Shaping a Minibinder for Ribonuclease VapC

The target is ribonuclease VapC from Planctomycetota, possibly one domain of the full protein: MIVVDAGVALKWLLPEDGAEAARDLLAGGNPLLMPSVAGVEVPGAVLRKLRAGLLDEAEAKQCIALWDDLLRENVRVVSVEELLDSAVRIAISCSHPLIDCLYVAAAAKLGAPLVTADAELQGRCKRAHKRIVLLGAAVPH

The starting design is a helical minibinder of 72 residues: MEAREAYRERNRRILLRLDLLELFHYVFQNGLSEFRDLLDEFERRGKEDGYSPEEIEATYEEVMAEIEEAAQ

In silico complex, binder last:
Amino acid sequence: MIVVDAGVALKWLLPEDGAEAARDLLAGGNPLLMPSVAGVEVPGAVLRKLRAGLLDEAEAKQCIALWDDLLRENVRVVSVEELLDSAVRIAISCSHPLIDCLYVAAAAKLGAPLVTADAELQGRCKRAHKRIVLLGAAVPH
Amino acid sequence: MEAREAYRERNRRILLRLDLLELFHYVFQNGLSEFRDLLDEFERRGKEDGYSPEEIEATYEEVMAEIEEAAQ
Repeated sequence: MIVVDAGVALKWLLPEDGAEAARDLLAGGNPLLMPSVAGVEVPGAVLRKLRAGLLDEAEAKQCIALWDDLLRENVRVVSVEELLDSAVRIAISCSHPLIDCLYVAAAAKLGAPLVTADAELQGRCKRAHKRIVLLGAAVPH
Repeated sequence: MEAREAYRERNRRILLRLDLLELFHYVFQNGLSEFRDLLDEFERRGKEDGYSPEEIEATYEEVMAEIEEAAQ
């Protein structure tokens, strides 16, 4: 089981650096898991790119449709309510934004690695969960 | 074990759809006149990755129907 953050999931949908490494997680056969907040975060990021002129409307709609299928078929989801108390404690302890700490809390709850492209998250939150791995590095069992 | 195999198959199918989305990003930014070349490139990549012609064609038809529906 591997927890992935929204930044990694966006690399599945958008023409960004790291897309191959992100797709390797889907191909790798380990179940992927995310907090339910990802259901809003990923479309939010797609729509921000649309407003910035970095995607057209057809592209954005296709990304969101595929994201809906990914959530339904390819990713396990843990509710924000199950994670919130732990995420708040982590956010205080690590001085890091709460939304990111929901992903750390999910990984800690499951005893699973968190894969992220965000080195600041890794550096700040490793005190709360030692198995935060940068995308493209070898993912430990 | 059968549940693990079903999960791998679902991921294998979504990966083919994601390959097509990547090519669509390129075409949408550069124009729709490249659509036929997109199909040829999609087929080439899918075959290289071990997908059957039937899987490739079914995925293409599914995605095109979604695009057509969204364009209303």

Binder helix 1 makes most of the contacts. Its I14, L15, L18 and L21 lie against a largely nonpolar stretch of the target that includes W12, L13, L26, L66 and L70, flanked by hydrogen bonds and salt bridges. Binder helix 3 reaches the target's K61 and Q62.

All structures and outcomes here are computed, and none is measured. Each mutant is built on and compared with the baseline, the best design so far.

1. Problem: What does N30A do to a helix 1 residue with no steady target contact? Solution: The mutant comes out behind in the prediction. Alanine makes no steady contact either, so the interface offers no explanation.

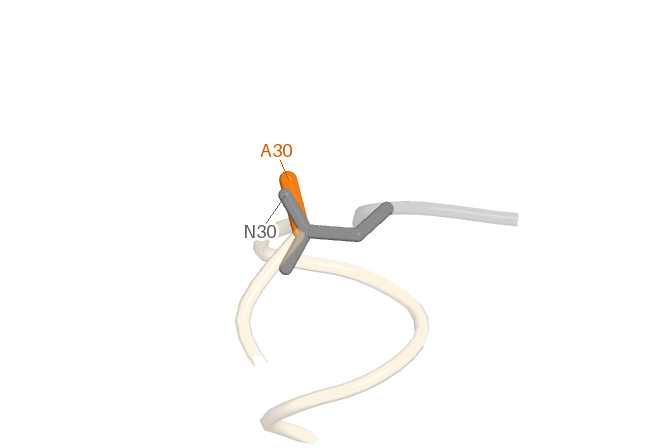
N30A, with the old binder laid onto the new pose and no target residue near enough to draw; close-ups show old side chains gray, new ones orange and target residues blue. Throughout, dashed lines are the polar contacts of just the one model drawn; the discussion ignores those that don't recur across predictions.

2. Problem: Binder L18 packs against target W12, and its backbone hydrogen-bonds to target R23. Binder H25 touches target P15 and hydrogen-bonds to target E59 and the L13 backbone. What follows from L18W and H25F? Solution: The prediction puts this mutant far behind, without a reliable pose. Tryptophan may crowd its site and phenylalanine lacks histidine's polar atoms, but the effects cannot be separated.

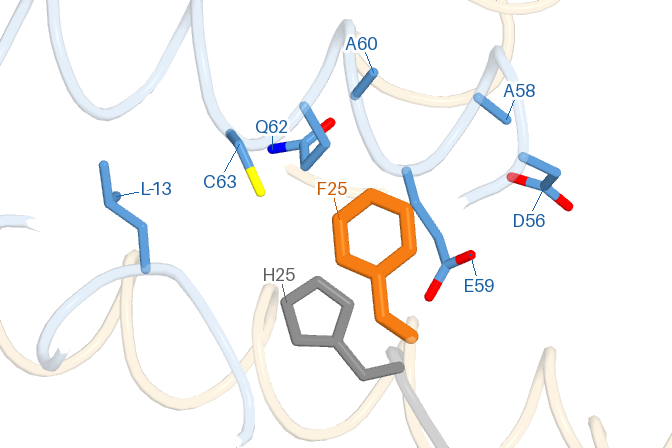
H25F, laid onto the earlier pose near target L13, E59 and C63.

3. Problem: Binder R4 hydrogen-bonds to the backbone of target G29. Binder Y7 rests on target P31 and N74 and bonds to the L32 and N74 backbones. How do R4K and Y7V fare? Solution: They come out about level, and the baseline stays. Both new residues touch target G29, and valine keeps P31. Binder R8 gains a hydrogen bond to the target's G28 backbone, perhaps offsetting those lost.

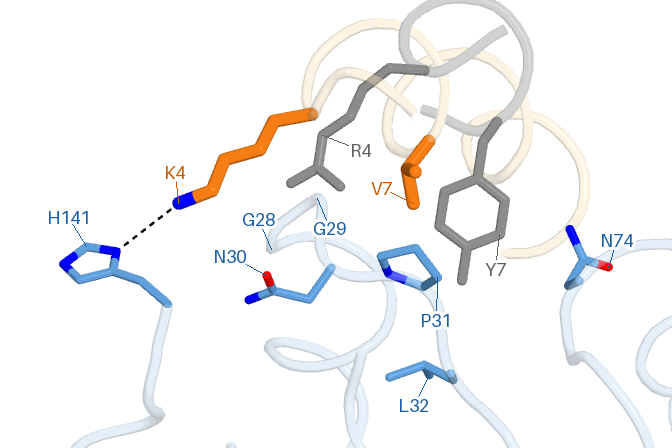
R4K and Y7V near target G29, P31, L32 and N74.

4. Problem: What happens with I14F and L15Q, where isoleucine contacts target L70 and N74, and leucine contacts target R23, L26 and A27? Solution: This mutant falls far behind, and its placement is uncertain. A bulky ring or a polar amide could each disturb this nonpolar packing.

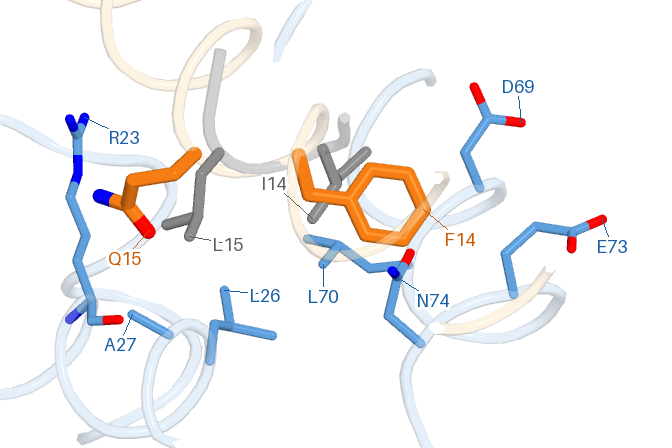
I14F and L15Q, laid onto the earlier pose near target L26, A27, L70 and N74.

5. Problem: Binder R10 forms a salt bridge with target E73, one turn from where binder I14 meets target L70. What do R10N and I14H bring? Solution: A large drop in the prediction, with no dependable pose. Asparagine cannot make the salt bridge, and histidine puts a polar ring against leucine. Either might be responsible.

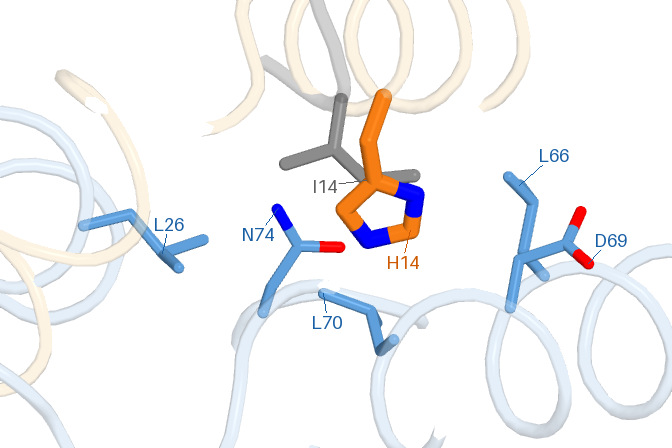
I14H, laid onto the earlier pose near target L66, L70 and N74.

6. Problem: How do Y7V and H25F work together, replacing the binder's hydrogen-bonding partners for target L32 and N74, and for target L13 and E59? Solution: They come out behind. Valine touches target G29 and P31, and phenylalanine packs against target P15, L55, E59 and C63, but neither hydrogen-bonds. Since mutant 3 tolerated Y7V, H25F is the likelier cause.

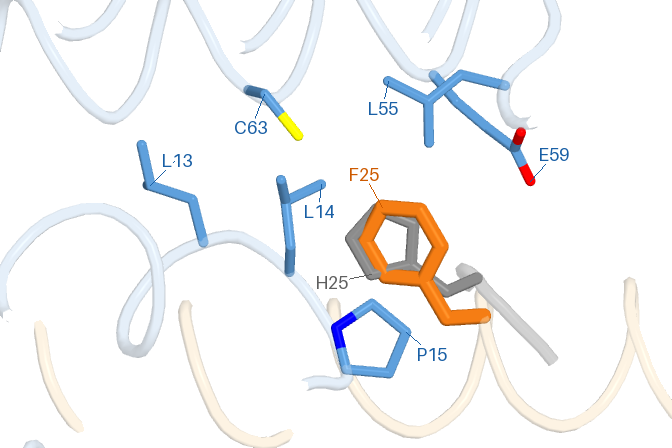
H25F near target L13, P15, L55, E59 and C63.

7. Problem: Binder F42, in helix 2, has no lasting contact with the target. Does F42L matter? Solution: The prediction places it behind the baseline. Leucine also stays off the target. Packing within the binder might suffer, though the contacts cannot show that.

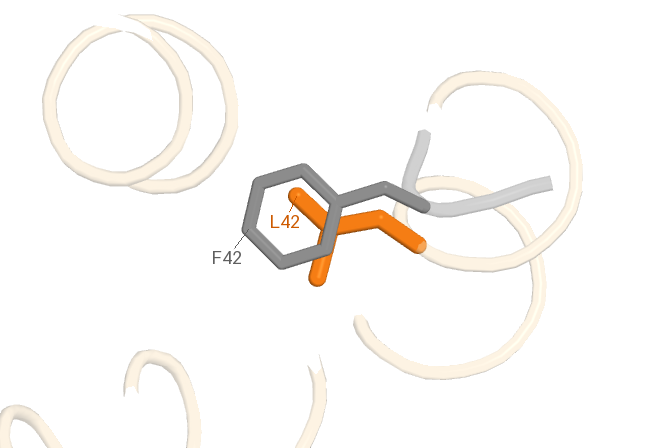
F42L, with no target residue near enough to draw.

8. Problem: Binder D19 pairs with target R23, and binder E66 hydrogen-bonds to target Q62. What is the effect of D19E and E66Y? Solution: The mutant comes out ahead and becomes the baseline. E19 has no steady contact, and binder L18 loses its backbone bond to R23. Y66, however, packs against target K61 and A65 and hydrogen-bonds to the K61 backbone. A ring lying on those side chains plausibly supplies the gain, though neither edit is tested alone.

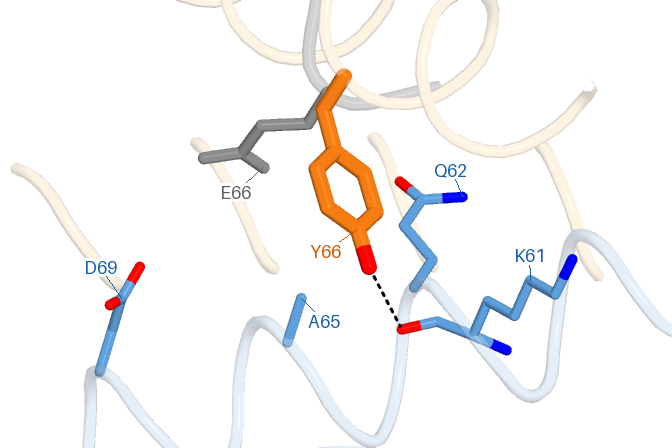
E66Y near target K61, Q62 and A65.

9. Problem: Binder R4 now has no steady contact, while H25 keeps its bonds to target L13 and E59 and also touches target L14. What about R4K with H25Y? Solution: The pair lands far behind, with no trustworthy pose. Tyrosine's greater length at a closely fitted site is the more natural suspect.

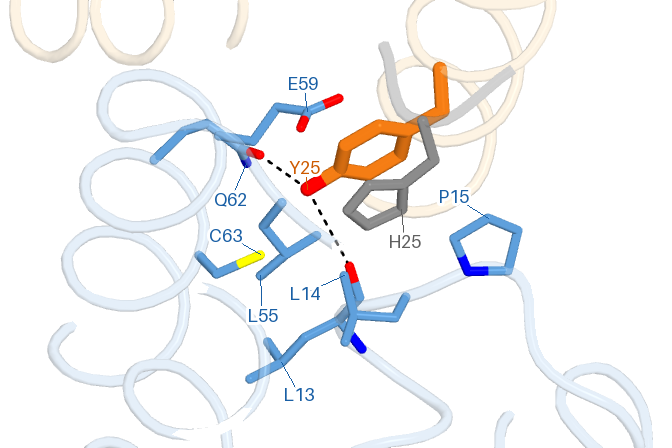
H25Y near target L13, L14, P15 and E59.

10. Problem: Binder R17 lies on target L66 and forms a salt bridge with target D69, while the backbone of binder A70 bonds to target K61. Where do R17V and A70L lead? Solution: Far behind in the prediction, which cannot place the binder with confidence. Valine lacks arginine's reach and charge, and leucine may crowd K61; the blame cannot be divided.

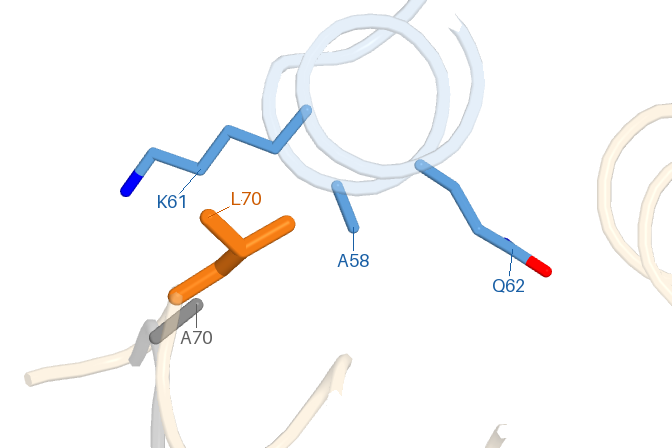
A70L, laid onto the earlier pose near target A58, K61 and Q62.

11. Problem: Binder H25 bridges target L13 and E59, and binder I67 only grazes target Q62. How do H25L and I67L compare? Solution: The mutant trails by a wide margin. Binder L67 packs against Q62, and binder R4 and L18 gain contacts, but L25 merely touches target L14 and E59. Losing both histidine hydrogen bonds probably outweighs the gains.

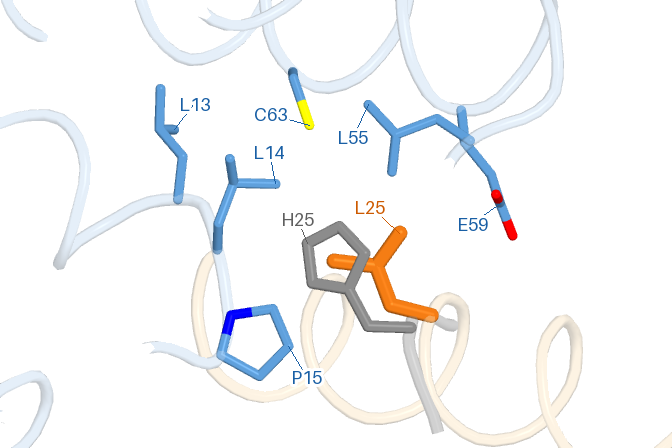
H25L near target L13, L14, P15 and E59.

12. Problem: Binder V63, in helix 3, packs against target Q62. What does V63D change? Solution: It comes out ahead in the prediction and is carried forward. Aspartate hardly reaches Q62, but binder I67 now packs there, and binder F24 meets target A58 and E59, while binder F28 leaves target L54. The benefit may be indirect, through a resettling of neighboring side chains.

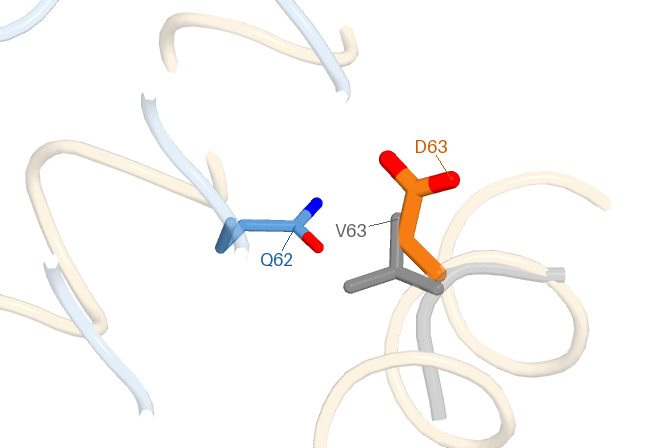
V63D beside target Q62.

13. Problem: Binder F28 rests on target D56 and E59, and binder I67 on target Q62. What comes of F28L and I67E? Solution: The prediction leaves them far behind. L28 keeps only E59. Binder E67 still touches Q62, but binder A70 no longer packs against target K61. Reduced packing may be the cost, as may added negative charge facing a fairly acidic region.

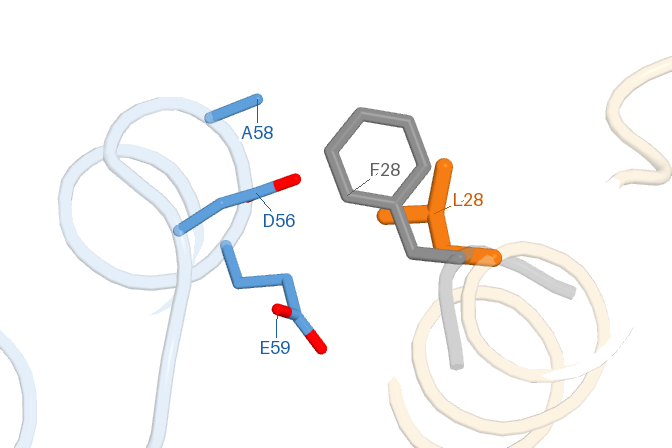
F28L near target D56, A58 and E59.

14. Problem: Binder E2 sits in a loop with no steady contact, and binder F28 lies over target D56 and E59. How do E2S and F28K fare? Solution: This mutant moves ahead, and both edits join the baseline. S2 makes no steady contact. K28 keeps both packing partners and adds a salt bridge to D56. Matching the acidic patch with a positive charge is the likely reason, though E2S may contribute.

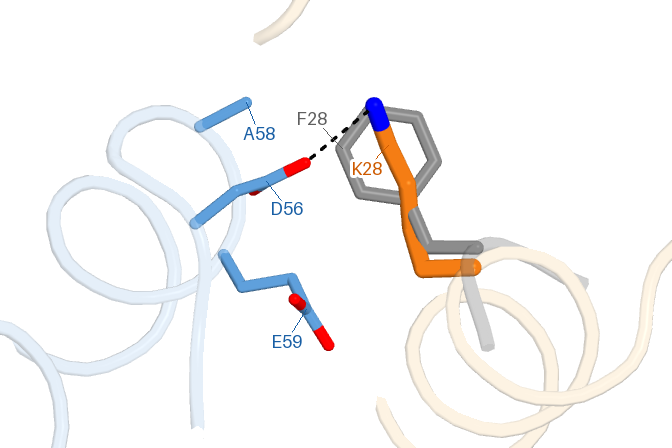
F28K near target D56, A58 and E59.

15. Problem: What does R4K do alone, given that the arginine has no steady hold on the target? Solution: It comes out about even, so the baseline stands. Lysine keeps the charge and likewise makes no lasting contact.

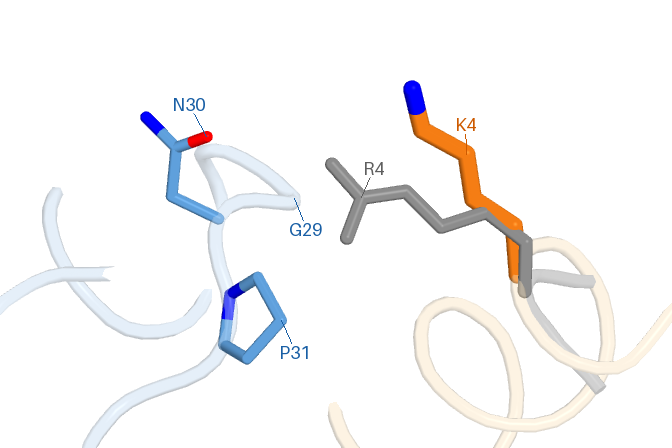
R4K near target G29, N30 and P31.

16. Problem: Binder Y66 now packs against target Q62 and A65, and R4 remains free. What happens with R4K and Y66F? Solution: The prediction is essentially unchanged, and neither edit is kept. F66 retains both partners and K4 stays free, while binder H25 loses touch with target L14. The ring at binder position 66 seems to matter more than its hydroxyl.

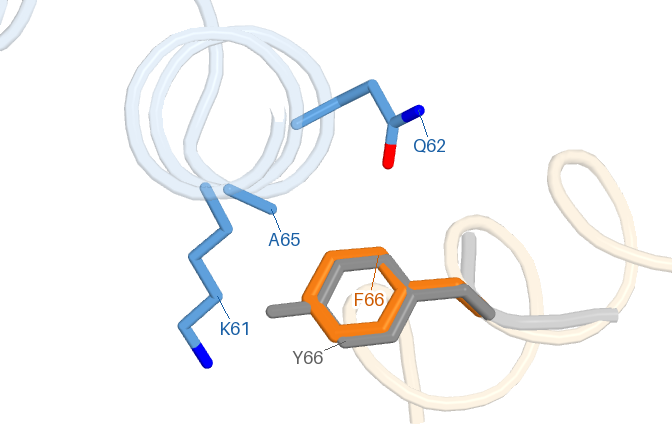
Y66F near target K61, Q62 and A65.

17. Problem: What does H25Y do by itself, replacing the histidine that bonds to target E59 and the L13 backbone? Solution: It comes out far behind. Tyrosine touches target P15 and E59 but makes neither bond. Binder L18, L21 and F24 lose packing against target L66, C63 and A58 respectively, although binder Y66 and A70 gain some. The larger ring appears to unseat helix 1.

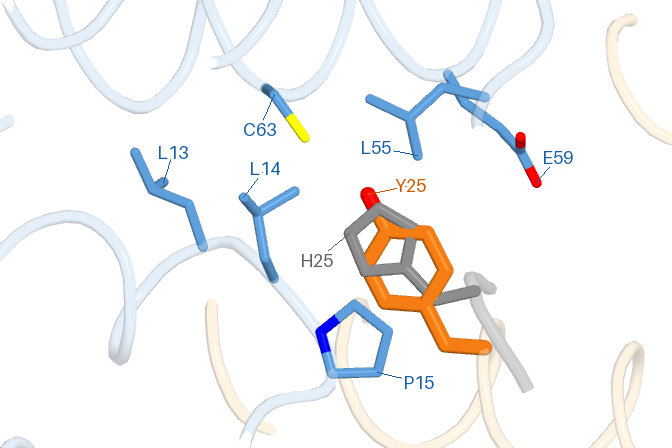
H25Y near target L13, P15, E59 and C63.

18. Problem: Binder E22 forms a salt bridge with target R23. How does the neutral amide of E22Q compare? Solution: The two finish roughly level, and glutamate stays. Glutamine hydrogen-bonds to the backbones of target W12 and L14, apparently a fair exchange.

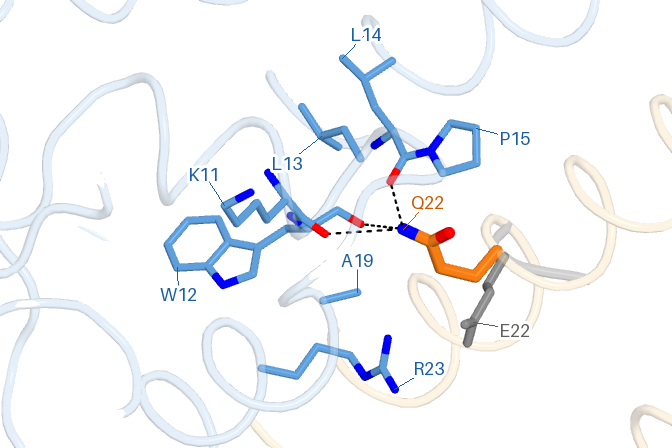
E22Q near target W12, L14 and R23.

19. Problem: What do R4K and H25Y do on this baseline, where R4 is free and H25 links target L13 and E59? Solution: The mutant comes out behind. K4 has no steady contact. Tyrosine keeps the L13 backbone bond this time, but misses the E59 bond, and binder L18, L21 and F24 lose the same packing as in mutant 17. With R4K neutral alone, H25Y is the probable cause.

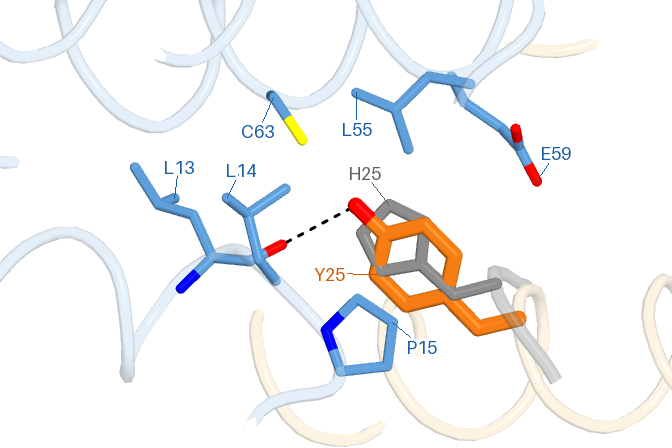
H25Y near target L13, L14, P15 and E59.

The best design overall is mutant 14, carrying E2S, D19E, F28K, V63D and E66Y: MSAREAYRERNRRILLRLELLELFHYVKQNGLSEFRDLLDEFERRGKEDGYSPEEIEATYEEDMAYIEEAAQ

It comes out far ahead of the starting design in the prediction, with a confidently modelled interface.

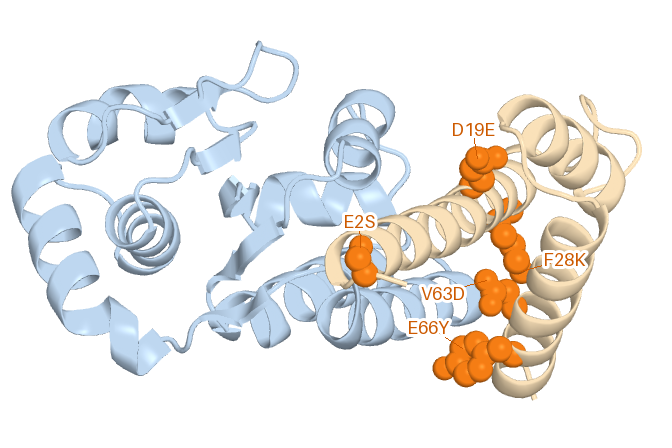
The final complex, with the target pale blue, the binder pale orange and side chains that differ from the start as orange spheres.

For this target, the predictions favor a helix with aliphatic side chains at binder positions 14, 15, 18 and 21, covering the surface around target W12, L13, L26, L66 and L70. Binder R10 and R17 face target E73 and D69, and binder Y7 and N11 bond to target N74. Bulkier or polar replacements at 14, 15 and 18, and shorter ones at 10 and 17, all fall far behind, though only paired edits test them.

The clearest preference is histidine at binder position 25, bonding to both target E59 and the L13 backbone. Every mutant with phenylalanine, leucine or tyrosine there falls behind, and none shows the E59 bond. The predictions also favor lysine at binder 28 beside target D56, aspartate over valine at binder 63, and an aromatic ring at binder 66 against target Q62 and A65.

Binder positions 4 and 22 accept conservative swaps, and 7 tolerates valine alongside R4K. The predictions advise caution over changing binder I67 or enlarging A70, and over N30A and F42L, which lose ground without touching the target.